# Side-chain replacements in an antibody Fv against phosphocarrier protein HPr

This largely helical site on phosphocarrier protein HPr poses a mixed chemical problem. Glutamates and an arginine lie beside alanines, leucines and a glycine, so a binder must cover nonpolar surface while accommodating charges that are costly to take out of water. All structures and binding effects described here are computed, not measured.

Target sequence: MTDEARRNKGVLLPVRKAIVQSPIGLHARPAAVFVRAVTDSGLPVRIGKEGIAPVDARSLLEVMTADFHCGCQVELSIDPDALPARYSVESAEAALEGLMLLLEADAAA

Starting Fv: VH: EVQLVESGAEVKKPGSSVKVSCKASGGDVNALVISWVRQAPGQGLEWMGRIVPILGATRYAQKFQGRVTITADESTSTAYMELSSLRSEDTAVYYCARLLVRQGRRLLDYWGQGTTVTVSS VL: QSALTQPASVSGSLGQSVTISCTGTSSDVDRYHYFSWYQQHPGKAPNLMIYDTNRASGVSNRFSGSKSGNTASLTISGLQAEDEADYYCSSQTWSNDIVFGGGTKLTVL

Folding the sequences together gives this model.
């Protein structure tokens, strides 16, 4: 990471925008698949949408209660201060890329 | 420093499938994201899709949807690209490349040596 | 049809400068118009040279990138014989798929 990237703090945070593609939204099996992937990553990912405070993506109950419907634009984020030691910003960005792809995959997973 | 080593050249008949491997070494295994790019003789580069091996998550370019399958074995840091229903126009060099996401930008910063696939009867 | 337009060829003399343009022409290209440039010598894999205005690691400062709106430019100063290669611009779609321009053959005279 360059000194200029550090000075531009807004771009240092691991963040990923995605659009929920599951026809039923993040409910039932699609939600369970997503939450399991977050939990398996070991990353403290939060998921939000416009109009709500972000919720813990490791919690199936919180994800389903927030009601992320099909077509909803969501934001995945990680508090950089909570990043586990085995992750760098780069590897956290890679993990968020994978989680974004799960949200944008057709409902098969 | 990441290195990507691809499997050897292949000669295939129309209608068959080809599976190319890409073994990654060096670098942070948790940062591994692999794209596949092909280049027909005398032509430009064409992105085919990507995989995030740690999650098995994939995304394919629309042109290849239904014919391409990208998989990975995270324990060996190896990705695979399988292209089915081969046609003569699938004759190309197939590259794997590491995809780095930097401040929203998708960059291919390390490339394999390329695998030549020839489709002829 | 390519979402990115590059000239098919450009030429320049040893020691001079050359500029290669790349213009996003499809509404599917990311609205921020992130651009990158790859160099490819015959028989070799492409090599990342530039992303927006930044040089990739190990790339000579003779290579510089700029962008304005939906157009990116690669400038190579002090042309050397080894700069003779194909150059591809790349961007991403709104859905974060990678796209390439058609490539530009640089001839060093």
């Amino acid at each position: 990471m360059t000194d200029e990237a550090r000075r531009n703090k807004g771009v240092l945070l691991p963040v990923r925008k995605a659009i929920v593609q599951s026809p039923i939204g993040l409910h039932a099996r699609p939600a369970a698949v997503f939450v399991r992937a977050v939990t398996d990553s070991g990353l403290p990912v939060r998921i939000g949408k416009e109009g709500i405070a972000p919720v813990d993506a490791r919690s199936l109950l919180e994800v389903m209660t927030a009601d992320f419907h099909c077509g909803c634009q969501v934001e995945l984020s990680i508090d950089p201060d909570a990043l586990p030691a085995r992750y760098s910003v780069e590897s956290a960005e890679a993990a968020l890329e994978g989680l974004m792809l799960l949200l944008e995959a057709d409902a098969a997973a | 420093e990441v290195q990507l080593v691809e499997s050897g050249a292949e000669v295939k008949k129309p209608g068959s499938s080809v599976k190319v491997s890409c073994k990654a070494s060096g670098g942070d295994v948790n940062a591994l994201v692999i794209s596949w790019v092909r280049q027909a003789p005398g032509q430009g580069l064409e992105w085919m899709g990507r995989i995030v091996p740690i999650l098995g998550a994939t995304r394919y370019a629309q042109k290849f949807q239904g014919r391409v399958t990208i998989t990975a074995d995270e324990s060996t840091s190896t990705a695979y690209m399988e292209l089915s229903s081969l046609r003569s126009e699938d004759t190309a060099v197939y590259y794997c490349a590491r995809l780095l996401v930097r401040q929203g930008r998708r960059l291919l910063d390390y490339w394999g040596q390329g695998t030549t696939v020839t489709v002829s009867s | 049809q390519s979402a990115l337009t590059q000239p098919a060829s450009v030429s320049g003399s040893l020691g001079q400068s050359v500029t290669i343009s790349c213009t996003g022409t499809s509404s599917d290209v990311d609205r921020y118009h992130y651009f990158s440039w790859y160099q490819q010598h015959p028989g070799k894999a492409p090599n990342l040279m530039i992303y927006d205005t930044n040089r990739a690691s190990g790339v000579s400062n003779r290579f510089s990138g700029s962008k304005s709106g939906n157009t990116a430019s690669l400038t190579i100063s002090g042309l050397q014989a080894e700069d003779e290669a194909d150059y591809y611009c790349s961007s991403q779609t709104w859905s974060n798929d990678i796209v390439f321009g058609g490539g530009t053959k640089l001839t060093v005279l």

Numbering is sequential along each chain, not by an antibody scheme. Each variant is compared with the working design, the best one so far.

## Heavy-chain Gln103 to Tyr and Arg106 to Tyr

The modelled interface improves, and both CDR-H3 replacements enter the working design. The pose shifts, and Tyr103 packs against target Arg7 and makes a backbone hydrogen bond to target Glu93, where glutamine has no steady contact. Tyr106 trades a salt bridge to target Glu97 for a hydrogen bond and packing. It also removes a positive charge near target Arg16, plausibly easing repulsion, although neither replacement is tested alone.

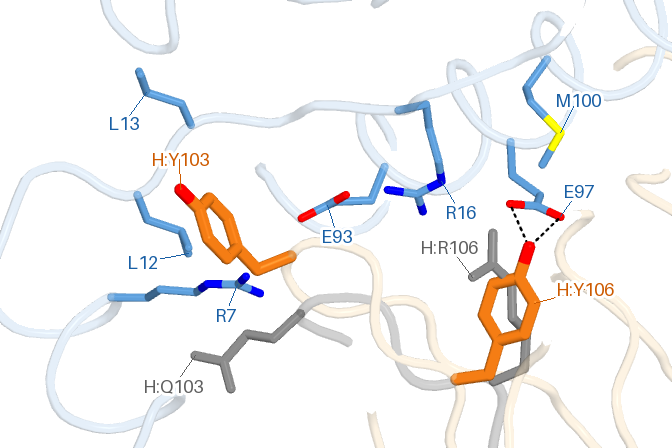
Heavy-chain Gln103 to Tyr and Arg106 to Tyr, old side chains gray and new ones orange, with target Arg7, Arg16, Glu93 and Glu97 in blue. In every panel, a dashed line is a polar contact in that particular model; a bond that most other predictions lack is treated as absent in the text.

## Heavy-chain Ala31 to Asn and Leu100 to Lys

This variant is expected to be a much weaker binder. Asn31 keeps alanine's packing against target Glu90 and Ser91 and adds a hydrogen bond to the Ser91 backbone. Lys100, however, gives up leucine's contact with target Glu90 and only grazes Glu97. The pose shifts, and heavy-chain Tyr103 loses its backbone hydrogen bond.

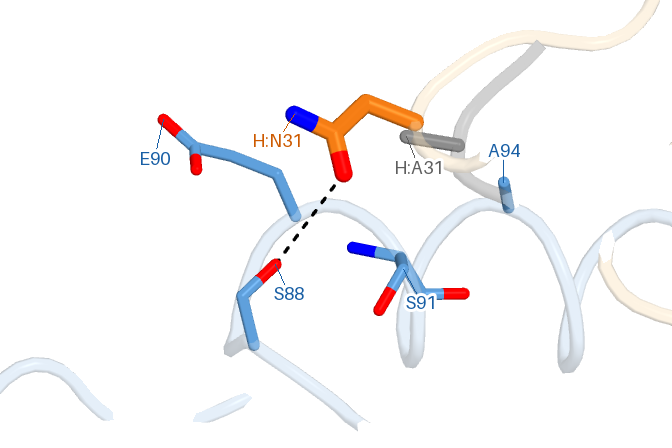
Heavy-chain Ala31 to Asn, with target Glu90, Ser91 and Ala94.

## Heavy-chain Arg59 to Trp and Val101 to Gln

The modelled interface deteriorates sharply. Trp59 extends arginine's contact with target Leu101 to Leu102, while Gln101 leaves valine's partners, target Arg16 and Glu93, for Met100. The shifted pose breaks the salt bridge between heavy-chain Arg50 and target Glu97, which may outweigh the added packing.

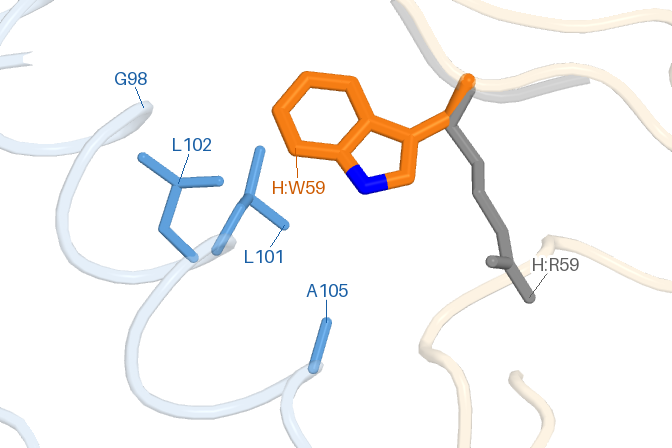
Heavy-chain Arg59 to Trp near target Leu101 and Leu102, with the old binder laid onto the new pose.

## Heavy-chain Tyr106 to Lys

A much weaker binder is expected from this single replacement. Tyrosine packs against target Glu97 and hydrogen-bonds to it, whereas lysine reaches target Leu101 and pairs with Glu104 in a shifted pose. The new salt bridge appears a poor substitute for the ring and hydroxyl.

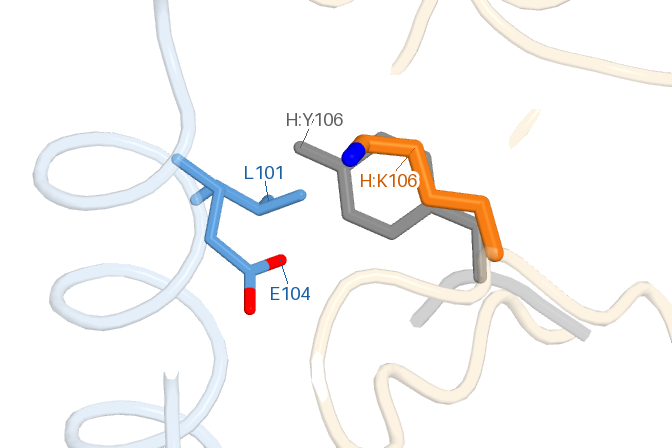
Heavy-chain Tyr106 to Lys near target Leu101 and Glu104, overlaid in the new pose.

## Heavy-chain Arg50 to Val and Arg105 to Ser

Here the modelled interface deteriorates greatly. Two salt bridges disappear, from Arg50 to target Glu97 and from Arg105 to target Glu4. The Fv sits differently, with Val50 just brushing target Leu101 and Ser105 lacking a steady partner.

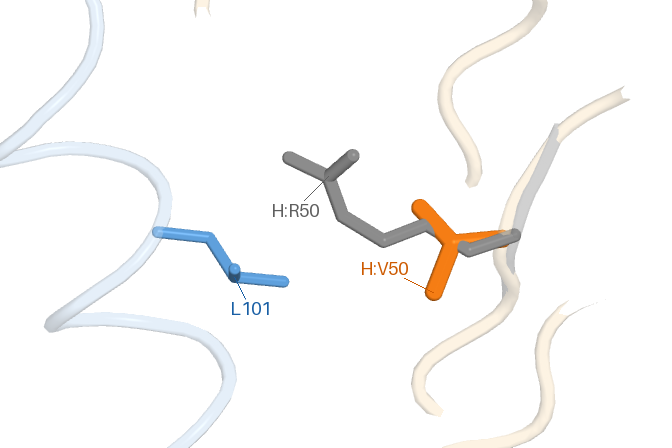
Heavy-chain Arg50 to Val near target Leu101, overlaid in the new pose.

## Heavy-chain Ala57 to Phe

The result is expected to be a far weaker binder. Alanine nestles against target Gly98, Leu101 and Leu102, but with phenylalanine the Fv cannot be placed reliably. The ring is probably too large for this close approach to the helix.

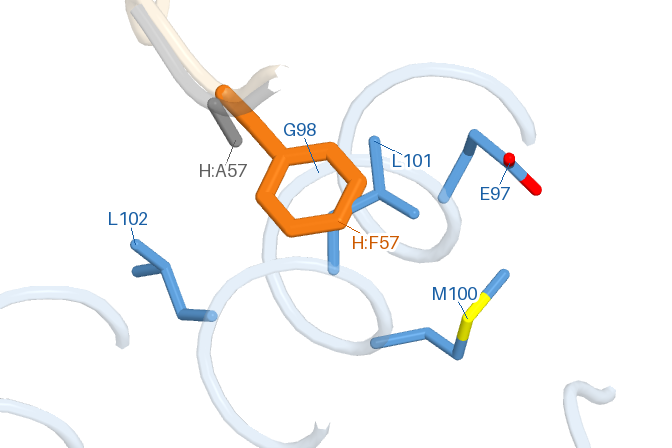
Heavy-chain Ala57 to Phe, laid onto the earlier pose beside target Gly98, Leu101 and Leu102.

## Heavy-chain Ala57 to Met and Arg105 to Thr

Predicted binding is about the same, and the working design stands. Met57 retains only a glancing contact with target Gly98, and Thr105 loses the salt bridge to target Glu4. The pose is different, again suggesting little room at position 57, but the contacts do not explain why the variant holds level.

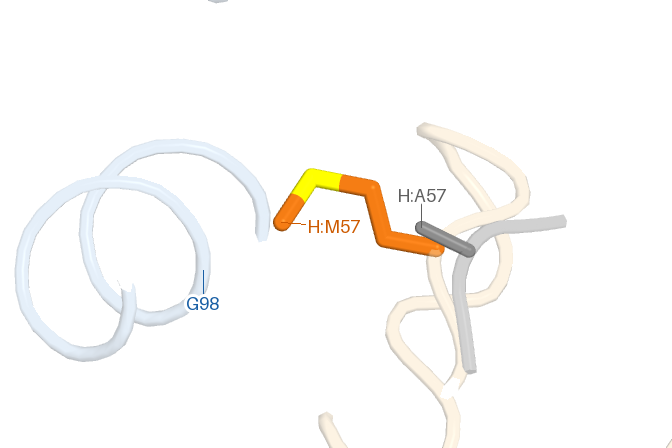
Heavy-chain Ala57 to Met near target Gly98, overlaid in the new pose.

## Light-chain Trp94 to Ser

This variant is expected to be a stronger binder and becomes the working design. Neither side chain contacts the target steadily, but nearby light-chain Asn96 gains a hydrogen bond to target Arg16. The benefit may be indirect, with the smaller residue letting CDR-L3 settle differently.

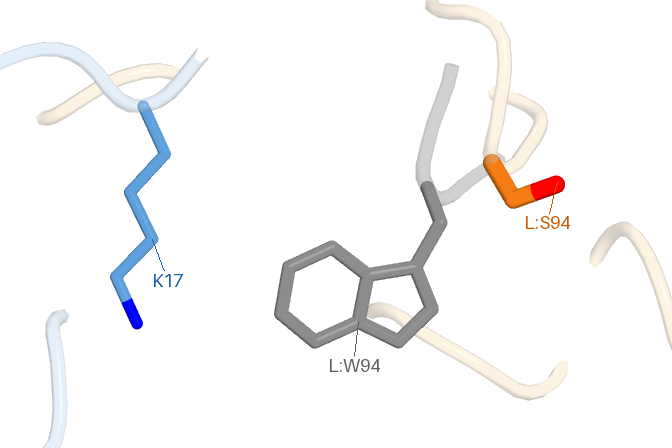
Light-chain Trp94 to Ser, with target Lys17.

## Heavy-chain Leu100 to Tyr and light-chain Asn96 to Tyr

With these two tyrosines, the modelled interface deteriorates severely. Tyr100 packs against target Glu90, as leucine does. Tyr96 keeps the contact with target Met100 but exchanges the hydrogen bond to Arg16 for packing. That loss or the added bulk at either position could be responsible.

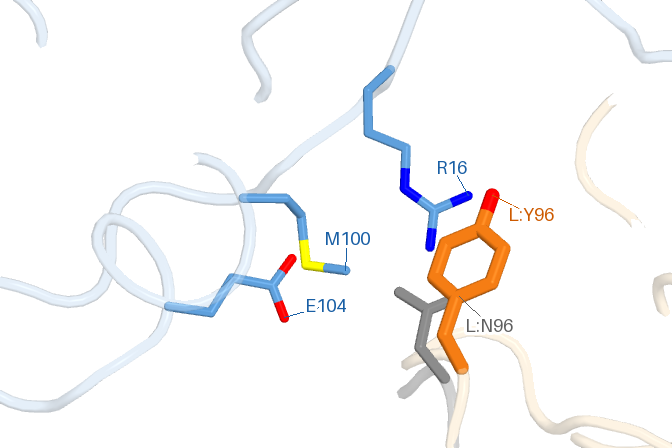
Light-chain Asn96 to Tyr, with target Arg16, Met100 and Glu104.

## Heavy-chain Val101 to Ile and Leu107 to Ser

The modelled interface improves, and both replacements are carried forward. Like valine, Ile101 lies against target Glu93 and Glu97, and its extra carbon may fill the space better. Position 107 has no steady contact before or after, and heavy-chain Leu100 loses its packing against target Glu90. The contacts leave the source of the gain unclear.

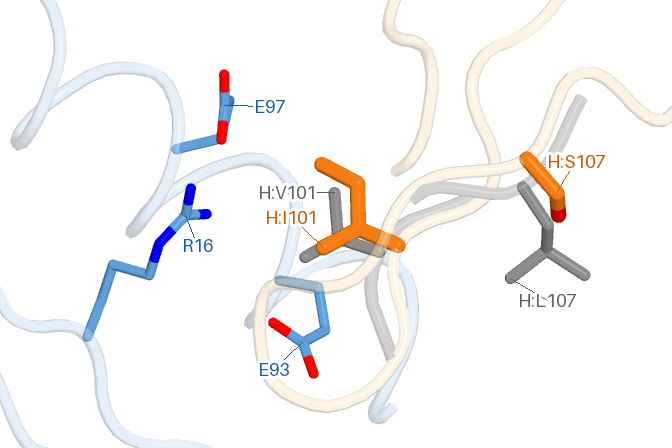
Heavy-chain Val101 to Ile and Leu107 to Ser, with target Arg16, Glu93 and Glu97.

## Heavy-chain Arg50 to Asp and Arg102 to Thr

This pair is expected to give a much weaker binder. In the working design, Arg50 forms a salt bridge with target Glu97, while Arg102 only skims target Glu93. The variant has no dependable pose. Reversing the charge beside Glu97 is the likelier cause, though it is not isolated.

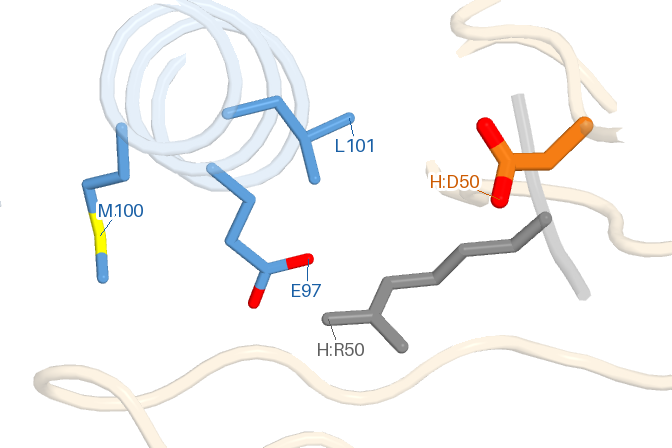
Heavy-chain Arg50 to Asp, with target Glu97, Met100 and Leu101.

## Heavy-chain Leu55 to Phe and Tyr103 to Arg

Expected binding is essentially unchanged, so neither replacement is kept. Phe55 retains leucine's contacts with target Ala37, Gly98 and Leu99 and adds Ser41 and Ala95. Arg103 preserves the backbone hydrogen bond to target Glu93 but loses tyrosine's packing, now against Arg6 and Pro14. Heavy-chain Arg98 gains a salt bridge to target Glu90. The gains and losses may cancel.

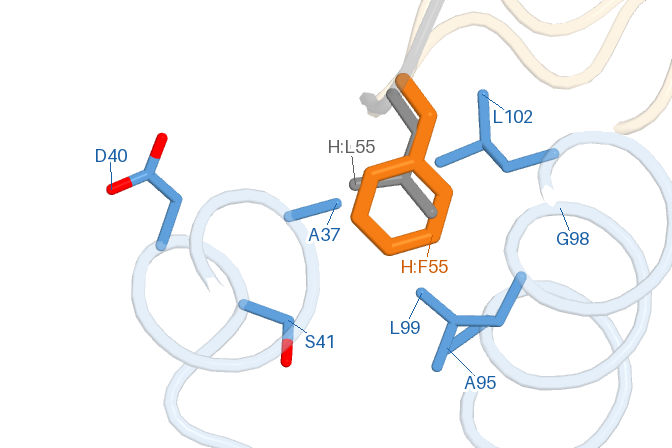
Heavy-chain Leu55 to Phe, with target Ala37, Ser41, Ala95, Gly98 and Leu99.

## Heavy-chain Leu55 to Asn and Gly104 to Asn

The modelled interface deteriorates. Asn55 hydrogen-bonds to the backbone of target Gly98 but loses Ala37 and Leu99, and heavy-chain Ala57 and Arg59 also lose packing. Asn104 hydrogen-bonds to target Arg16 and the Lys17 backbone, where glycine makes little contact. The new polar bonds seem not to repay the lost nonpolar burial.

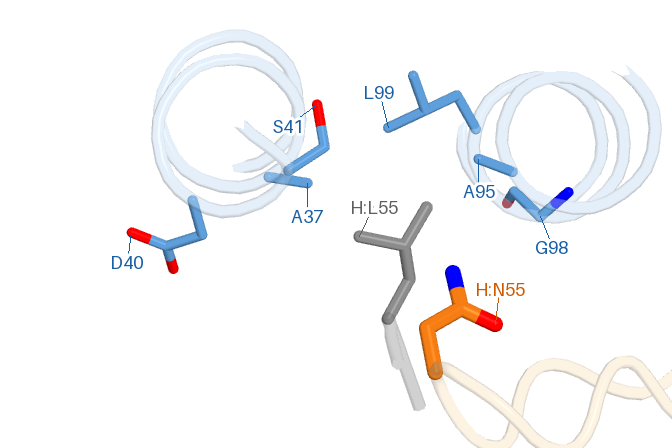
Heavy-chain Leu55 to Asn, with target Ala37, Gly98 and Leu99.

## Heavy-chain Ala57 to Trp and Tyr106 to Trp

A weaker binder is expected. In a different pose, Trp57 leaves target Leu101 and Leu102 to cover Ala37, Gly98 and Leu99, the patch otherwise held by heavy-chain Leu55. Trp106 has no steady contact, forfeiting tyrosine's hydrogen bonds to target Arg16 and Glu97.

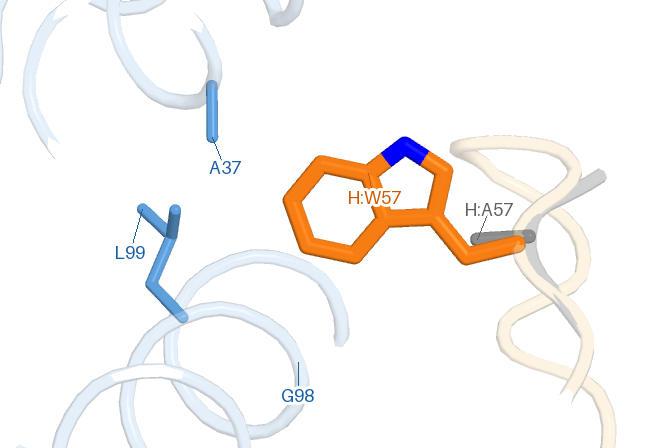
Heavy-chain Ala57 to Trp near target Ala37, Gly98 and Leu99, overlaid in the new pose.

## Heavy-chain Ile101 to Lys

The modelled interface deteriorates steeply. Isoleucine rests against target Glu93 and Glu97, whereas lysine runs along Glu97 and Met100 to pair with Glu104. The pose shifts and heavy-chain Arg50 loses its salt bridge. As at heavy-chain position 106, a lysine reaching target Glu104 seems to draw the Fv away from better contacts.

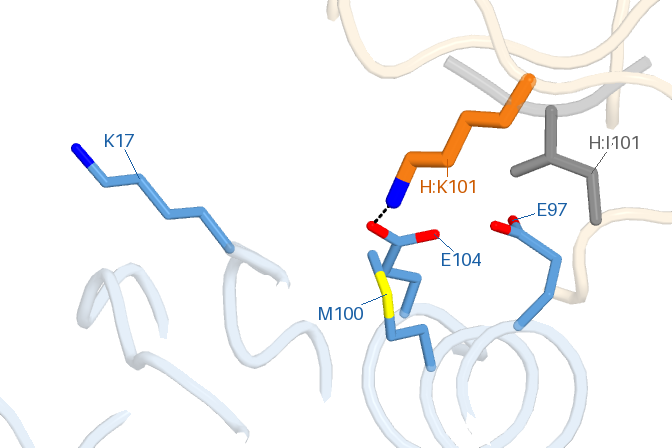
Heavy-chain Ile101 to Lys near target Glu97, Met100 and Glu104, overlaid in the new pose.

## Heavy-chain Arg59 to Val and light-chain Asn96 to Glu

This variant is expected to be a far weaker binder. Arg59 packs against target Leu101 and Asn96 against target Met100, but neither replacement finds a steady partner. The pose shifts, again separating heavy-chain Arg50 from target Glu97.

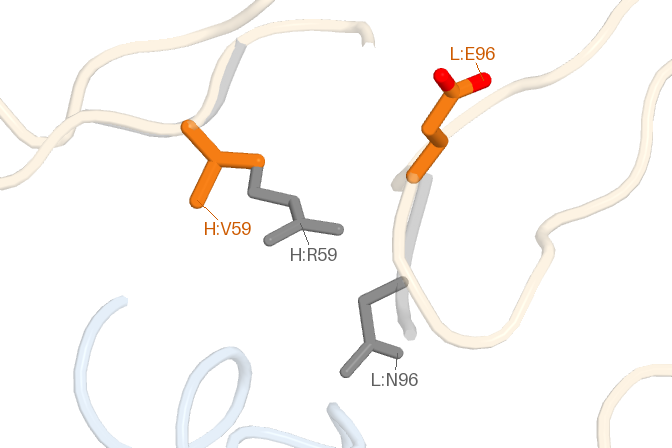
Light-chain Asn96 to Glu and heavy-chain Arg59 to Val, overlaid in the new pose, with no target residue close enough to draw.

## The combined replacements

The best design carries heavy-chain Val101 to Ile, Gln103 to Tyr, Arg106 to Tyr and Leu107 to Ser, plus light-chain Trp94 to Ser. It is expected to be a much stronger binder than the starting Fv, and its interface is predicted with confidence.

Final Fv: VH: EVQLVESGAEVKKPGSSVKVSCKASGGDVNALVISWVRQAPGQGLEWMGRIVPILGATRYAQKFQGRVTITADESTSTAYMELSSLRSEDTAVYYCARLLIRYGRYSLDYWGQGTTVTVSS VL: QSALTQPASVSGSLGQSVTISCTGTSSDVDRYHYFSWYQQHPGKAPNLMIYDTNRASGVSNRFSGSKSGNTASLTISGLQAEDEADYYCSSQTSSNDIVFGGGTKLTVL

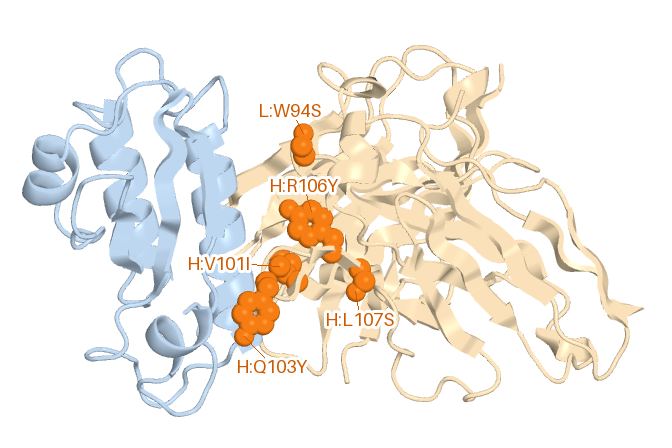
The final complex, with the target pale blue, the binder pale orange and side chains that differ from the start as orange spheres.

The predictions favor an interface centred on target Glu97, with heavy-chain Arg50 supplying a salt bridge, Tyr106 a hydrogen-bonding ring and Ile101 branched nonpolar packing. Around target Gly98 and Leu101, they favor a hydrophobic residue at heavy-chain position 55, a small one at 57 and the long side chain of Arg59. Heavy-chain Ala31, Val33, Val52 and Tyr103 extend the packing, while small polar residues suit light-chain positions 94 and 96.

They disfavor aromatic bulk at heavy-chain position 57, lysine at 101 or 106, and variants that remove Arg50. An added hydrogen bond or salt bridge is not predicted to help when it comes at the expense of the existing fit along the target helix.